Changing an antibody Fv against a LuxR family transcriptional regulator

The target, a LuxR family transcriptional regulator: MKALFAALLIAGVMHNAPALARTSSASPLIGRWTVDVSRLPMPPEARPKSATIAFADAGEGKWTTHVDIVDAGGGESHAVGTTALDGTAAPVQGSPEADTVALKSPAPNVLVMALAREGVPASTRVYAVAADGKSLVETAVYFGDNGLPIMRTHYFTRVR

The starting VH and VL, each numbered sequentially: VH: EVQLVESGAEVKKPGSSVKVSCKASGGDIGRYAFSWVRQAPGQGLEWMGGIFPSGFIVNYAQKFQGRVTITADRSTSTVYMELSGLRSEDTAVYYCARGDRPGPRYRLALWGRGTLVTVSS VL: QSVLTQPPSASGTPGQRVTISCSGSSSNTAGLNIYWYQQLPGTAPKLLIYRNNKRPSGVPDRFSGSKSGTSASLAISGLRSEDEADYYCATTMGPDGNLVFGGGTKLTVL

Backbone model:
Amino acid sequence: MKALFAALLIAGVMHNAPALARTSSASPLIGRWTVDVSRLPMPPEARPKSATIAFADAGEGKWTTHVDIVDAGGGESHAVGTTALDGTAAPVQGSPEADTVALKSPAPNVLVMALAREGVPASTRVYAVAADGKSLVETAVYFGDNGLPIMRTHYFTRVR
Amino acid sequence: EVQLVESGAEVKKPGSSVKVSCKASGGDIGRYAFSWVRQAPGQGLEWMGGIFPSGFIVNYAQKFQGRVTITADRSTSTVYMELSGLRSEDTAVYYCARGDRPGPRYRLALWGRGTLVTVSS
Amino acid sequence: QSVLTQPPSASGTPGQRVTISCSGSSSNTAGLNIYWYQQLPGTAPKLLIYRNNKRPSGVPDRFSGSKSGTSASLAISGLRSEDEADYYCATTMGPDGNLVFGGGTKLTVL
Repeated sequence: MKALFAALLIAGVMHNAPALARTSSASPLIGRWTVDVSRLPMPPEARPKSATIAFADAGEGKWTTHVDIVDAGGGESHAVGTTALDGTAAPVQGSPEADTVALKSPAPNVLVMALAREGVPASTRVYAVAADGKSLVETAVYFGDNGLPIMRTHYFTRVR
Repeated sequence: EVQLVESGAEVKKPGSSVKVSCKASGGDIGRYAFSWVRQAPGQGLEWMGGIFPSGFIVNYAQKFQGRVTITADRSTSTVYMELSGLRSEDTAVYYCARGDRPGPRYRLALWGRGTLVTVSS
Repeated sequence: QSVLTQPPSASGTPGQRVTISCSGSSSNTAGLNIYWYQQLPGTAPKLLIYRNNKRPSGVPDRFSGSKSGTSASLAISGLRSEDEADYYCATTMGPDGNLVFGGGTKLTVL
């Protein structure tokens, strides 16, 4: 299946203009994404005013992630972390949830983010970008005191 | 040491609303779950709802669905509870409480002193 | 009916061991952790026991918790007059993990 698909693509697209497209290391995840606050499972008064996540290529196989949140009361948080996509743990600055992040990209359109604080797991998040390149879905996983998983889905649209 | 301080006691008329604040010392409130728990005179503890801001999680007890709103303001380190359509049976001490560990955790190790809301004509 | 049922009162004399029960109303409470809170007269509640049998720092070991199936128990050994208080069991339930308190037990020290 993969070999047939790959052979079809190679045979169908080989000319000078596609070579530039083939050298793009840009993931469809790269860019800035804003959450649709109207779809958060919260009353309108409790919703953040905005929340954005941005992924940027930082070179050397690393990405920089920015998370910027303005809460319902106007309070702000601005988190940043830079790490490789191989599961290597790295510091996060400015996050209320985490001091440590690790990233893996098991498919071109999928990113798995593991977050921890002071050596304790905080959350795991899975990002998947849609085929149109304009929609991003985050599934966030937490564990509560009874050991029951708590999962939430958040819907983002591309800003740029 | 982190402390939770609720706003002062209030007297409200039936049908009105009350908004109680809970100011937390000791840093960013976003990584903790906060709960509101009330206690009518001579009665037991009653969980009203909670908020975990970093997870975008707000949960309300079924009894208070449609009347309670819980919000957070990181800039002032304050959590709020608003209860609408007040009735005499809403007369109670209202506590805010917080987990001692980050995440959506209901191990309420930290409690405010509570604030009395009286609903009378 | 309450999810967690406690006797409304209990009593003992100084030095005795007393127990306070907490019964789940359905079999789906068997897998849930039980928490205990102490409320001294005129004060806010205090976390006494978490995850069935764990004590927070500062809680004396004469307070102990246990759980078997849908039943949980708080035991107080070496009872003291300052243990006179209301005691609440609690758990989290449902897909949202909402907190639920038992009705409370008033402990009188005779």

All structures and binding outcomes here are computed predictions, not measurements.

Round 1 changes Y to R at VH position 106, in CDR-H3, for a predicted loss in affinity against the starting design, our first incumbent. The tyrosine makes a backbone hydrogen bond to target D145, whereas the arginine hardly reaches that residue. A positive charge near an aspartate sounds attractive, but it apparently fails to make up for the lost bond.

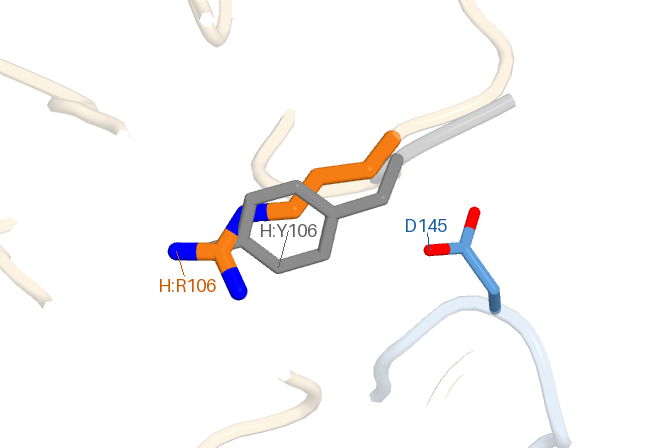
Y to R at VH 106 beside target D145, with the old side chain gray, the new one orange and the target blue. Each close-up shows one of several predicted models, with close polar atoms joined by dashes; the text follows the consensus of the predictions, so the two can differ.

Round 2 pairs F to M at VH position 52 with P to Q at VH position 104. Predicted binding falls far behind the incumbent's. Both original rings rest against target Y142, and the proline also meets target I150. The variant cannot be placed reliably. Flexible side chains may cover this surface less well than rings, though either change could be responsible.

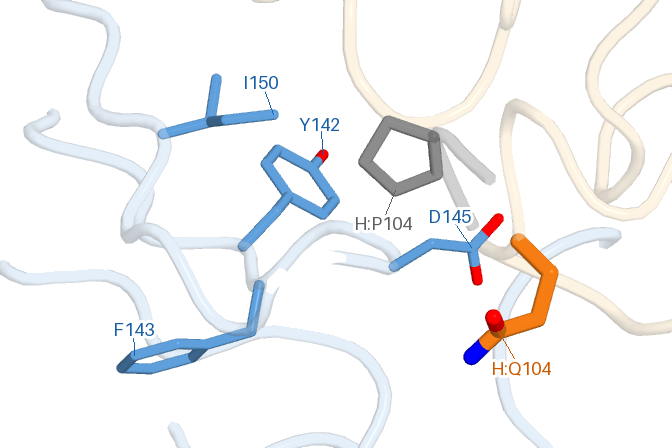
P to Q at VH 104, overlaid on the earlier pose, with target Y142, F143, D145 and I150.

Round 3 tests R to K at VH position 31, V to L at VH position 58 and G to N at VL position 97, which together neither help nor hurt predicted binding. The lysine keeps contact with target P96 and still puts a positive charge near target R117. The leucine holds target M42 and P43 but loses A46, while the asparagine picks up target I150. Small gains and losses may cancel, and the incumbent stays.

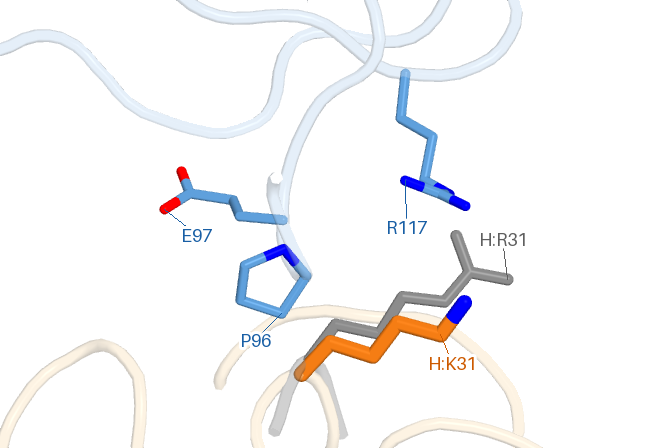
R to K at VH 31, with target P96, E97 and R117.

Round 4, G to A at VH position 55 in CDR-H2, gives a predicted drop in affinity. The glycine only grazes target Y142 and H154, and with alanine the pose becomes uncertain. So little contact explains little, but glycine allows backbone shapes that other residues resist, and this loop may need one.

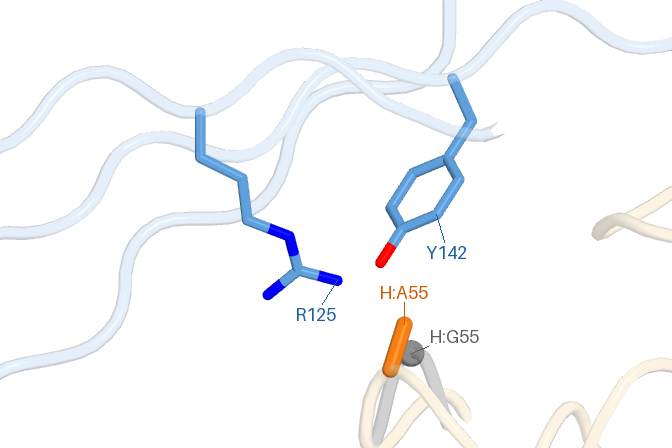
G to A at VH 55, with target R125 and Y142.

In round 5, the variant with I to L at VH position 57 trails the incumbent in predicted binding. The isoleucine lies against target R152, and the leucine version has no dependable pose. The two residues are the same size, so the position of the branch may matter, either for packing or for the shape of CDR-H2.

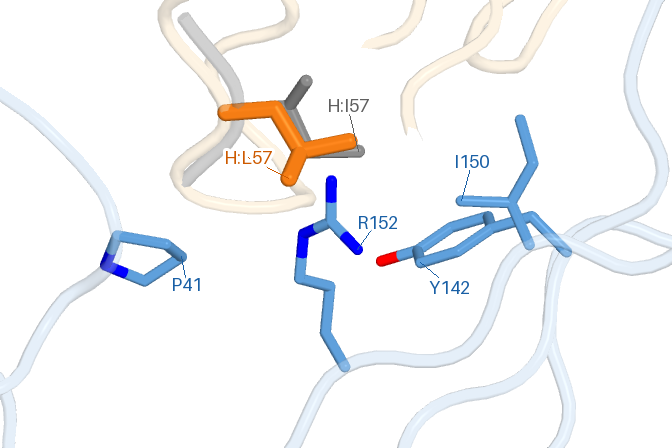
I to L at VH 57, with target P41, Y142, I150 and R152.

Round 6 tries T to S at VL position 92, in CDR-L3, which leaves predicted binding about where it was. Threonine makes both a backbone and a side-chain hydrogen bond with target N146, while serine only brushes it. Those bonds seem to add little net benefit here, perhaps because water can satisfy the same groups. The change is not kept.

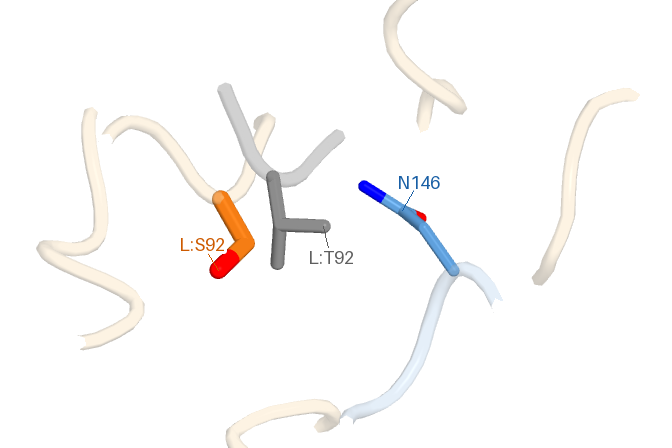
T to S at VL 92, with target N146.

Round 7 combines R to Y at VH position 31, G to R at VL position 31 and T to V at VL position 92, for a predicted gain in affinity. At VH 31, an arginine uncomfortably near target R117 gives way to a neutral ring lying against target P96, E97 and Y142. The valine keeps a backbone hydrogen bond to target N146 and adds packing against target D145. VL 31 makes no lasting contact before or after. Relief of repulsion and better packing are plausible causes, but this round cannot separate them. All three changes enter the new incumbent.

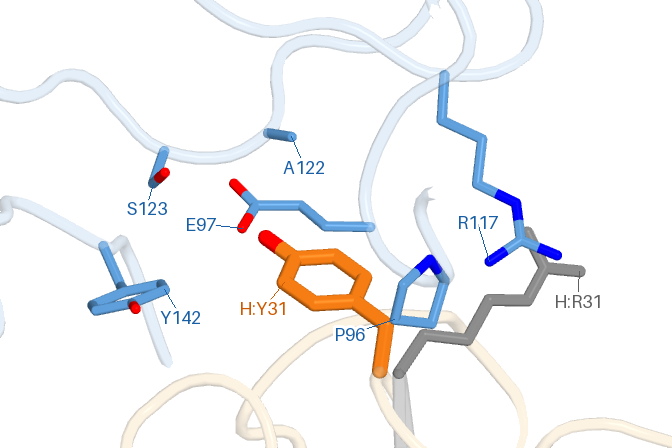
R to Y at VH 31, with target P96, E97, R117, A122, S123 and Y142.

Round 8 puts G to A at VH position 55 into this new background, and its modelled binding falls short of the incumbent's. The alanine does gain contact with target Y142. Elsewhere, though, VH D73 loses touch with target G73, and VH R74 loses its hydrogen bond to target S77. One added methyl may shift the binder enough to cost contacts in the framework.

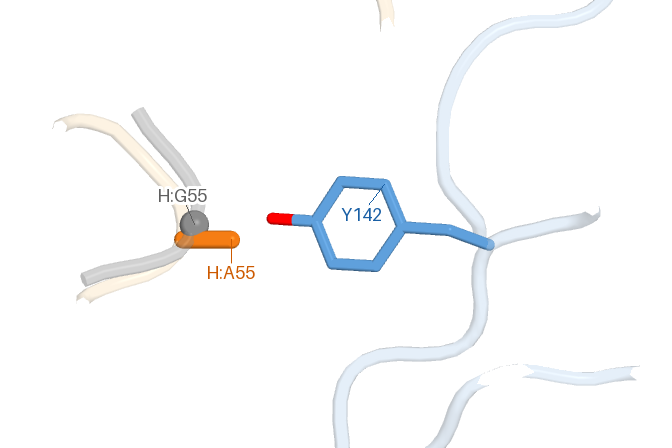
G to A at VH 55, with target Y142.

Round 9 evaluates G to A at VH position 55 together with V to T at VL position 92, which hurts predicted binding. Alanine again meets target Y142. Threonine hydrogen-bonds to target N146 but gives up the valine's backbone bond there and its packing against target D145. Since the alanine is unfavorable alone, this says little about the threonine.

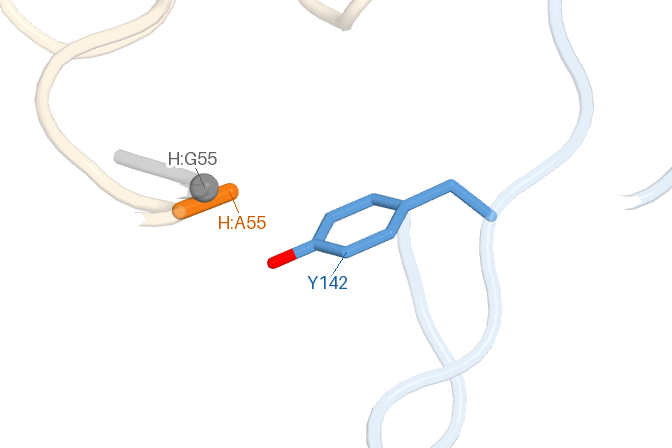
G to A at VH 55, with target Y142.

Round 10 makes three VH changes, I to W at position 57, P to V at position 104 and Y to L at position 106, and the predicted loss in affinity is large. The original residues contact target R152, Y142 with I150, and D145, respectively, and the variant has no trustworthy pose. Added bulk in CDR-H2 or a less rigid CDR-H3 could be the cause, but no single change can be blamed.

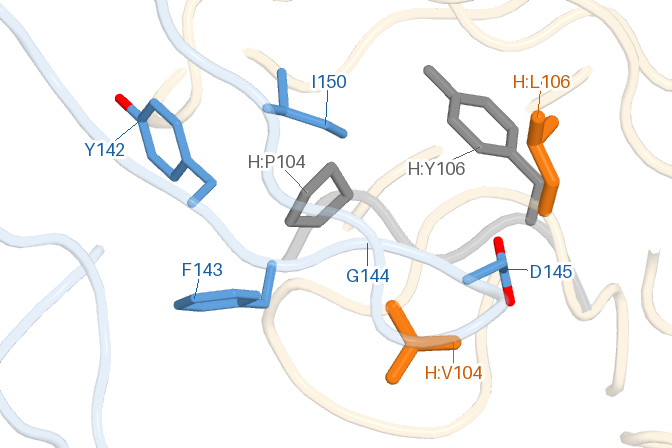
P to V at VH 104 and Y to L at VH 106, overlaid on the earlier pose, with target Y142, F143, G144, D145 and I150.

Round 11 joins G to A at VH position 55 with D to N at VL position 96. Predicted binding lands far below the incumbent's. In the incumbent, VL D96 forms a salt bridge with target R152, which neutral asparagine cannot do, and the variant's placement is unresolved. The drop exceeds that for the alanine alone, suggesting that the charge matters, at least in this combination.

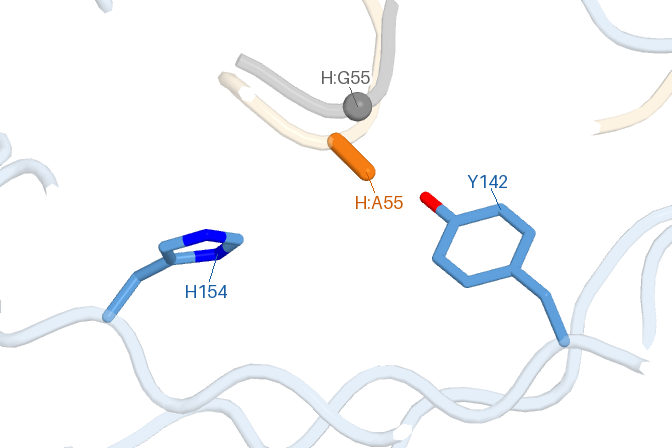
G to A at VH 55, with target Y142 and H154.

Round 12 tests Y to K at VH position 106 with L to H at VL position 32, which helps predicted binding. The lysine preserves the backbone hydrogen bond to target D145 that arginine lost in round 1, so charge alone is unlikely to be what counts. The histidine settles against target N146, which leucine scarcely reached, and its polar ring may suit that amide better. VL N33 loses its packing with target N146, as does VH D73 with target G73. The credit cannot be divided, and both changes join the incumbent.

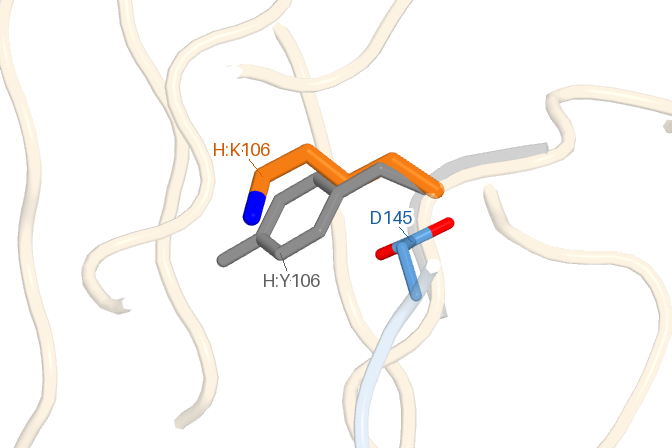
Y to K at VH 106, with target D145.

Round 13 is V to T at VL position 92 on its own, and it brings a predicted loss in affinity. Both residues sit against target D145 and make a backbone hydrogen bond to target N146, and VH P104 even gains contact with target Y142. The contacts therefore don't explain the result. A methyl may simply be easier to bury here than a hydroxyl.

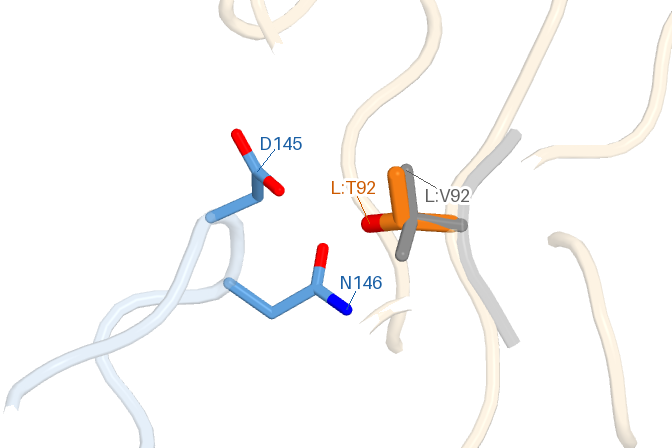
V to T at VL 92, with target D145 and N146.

In round 14, the variant with F to L at VH position 56 and I to V at VH position 57 lags far behind the incumbent in predicted binding. The phenylalanine sits among target L40, M42, P48 and H154, and the isoleucine against target R152. With both shortened, no convincing pose emerges. An underfilled hydrophobic pocket is a reasonable guess, although position 57 has already proved sensitive by itself.

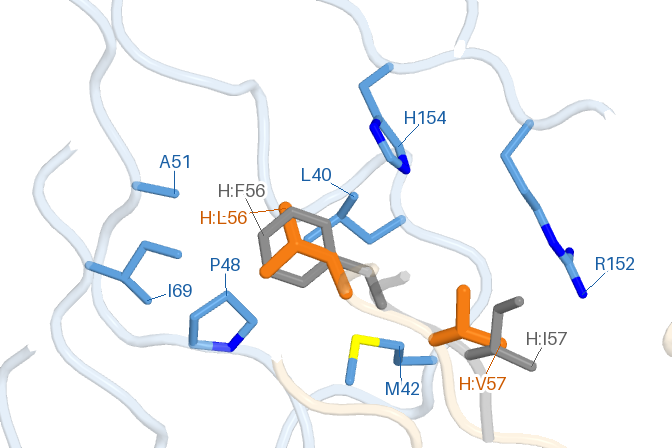
F to L at VH 56 and I to V at VH 57, with target L40, M42, P48, A51, I69, R152 and H154.

Round 15 evaluates F to W at VH position 56, which improves predicted binding. Tryptophan retains the contacts with target L40, M42, P48 and H154 and extends to V35 and A51. Elsewhere, VH Y31 gains contact with target R117, and VL P95 with target P149. This is a lone change, so it earns the credit, probably because the larger ring fills the pocket more completely. It becomes part of the incumbent.

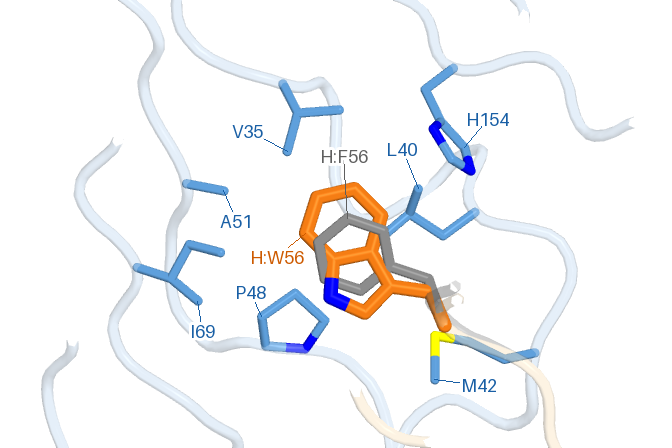
F to W at VH 56, with target V35, L40, M42, P48, A51, I69 and H154.

Round 16 combines Y to K at VH position 31 with W to F at VH position 56, for a large predicted loss in affinity. Lysine gives up the tyrosine's packing against target E97, R117, A122 and Y142 and puts a positive charge back beside R117. Phenylalanine reaches only target M42, P48 and I69. VH R74 gains a salt bridge with target D71 but loses its hydrogen bond to target S77. Repulsion and an emptier pocket probably both contribute, and neither change is kept.

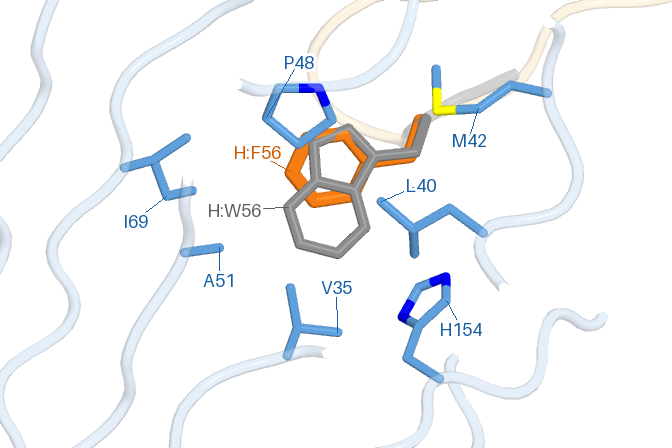
W to F at VH 56, with target V35, L40, M42, P48, A51, I69 and H154.

The best design overall is the round 15 variant, which has a confidently modelled interface and is predicted to bind far better than the start. It carries Y31, W56 and K106 in VH, and R31, H32 and V92 in VL.

Its sequence: VH: EVQLVESGAEVKKPGSSVKVSCKASGGDIGYYAFSWVRQAPGQGLEWMGGIFPSGWIVNYAQKFQGRVTITADRSTSTVYMELSGLRSEDTAVYYCARGDRPGPRKRLALWGRGTLVTVSS VL: QSVLTQPPSASGTPGQRVTISCSGSSSNTARHNIYWYQQLPGTAPKLLIYRNNKRPSGVPDRFSGSKSGTSASLAISGLRSEDEADYYCATVMGPDGNLVFGGGTKLTVL

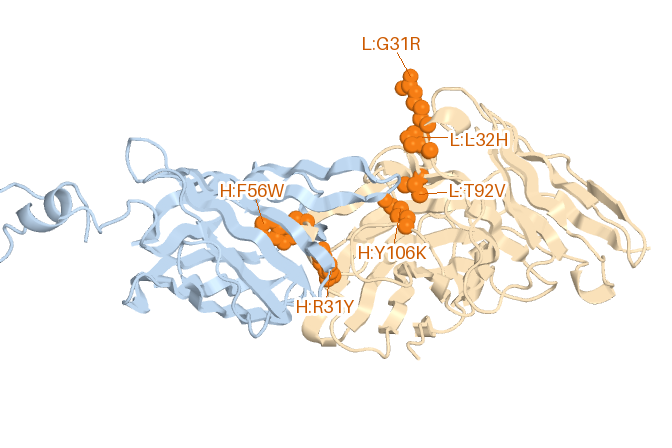
The final complex, with the target pale blue, the binder pale orange and the changed side chains as orange spheres.

The predictions favor a large aromatic at VH 56, with tryptophan filling the pocket of target V35, L40, M42, P48, A51 and H154. Around it, they favor keeping glycine at VH 55 and isoleucine at VH 57. Tyrosine at VH 31 appears to suit the patch around target R117 and Y142, and the rings of VH F52 and P104 look worth keeping, though these three positions were only changed in combinations.

The target's D145 and N146 are held largely by backbone hydrogen bonds. The favored residues there are valine at VL 92 and, as a pair, lysine at VH 106 with histidine at VL 32. Aspartate at VL 96 supplies a charge partner for target R152. The predictions argue against a positive charge beside target R117, a smaller side chain in the pocket, alanine at VH 55, arginine at VH 106, and assuming that a swap as mild as isoleucine to leucine comes free.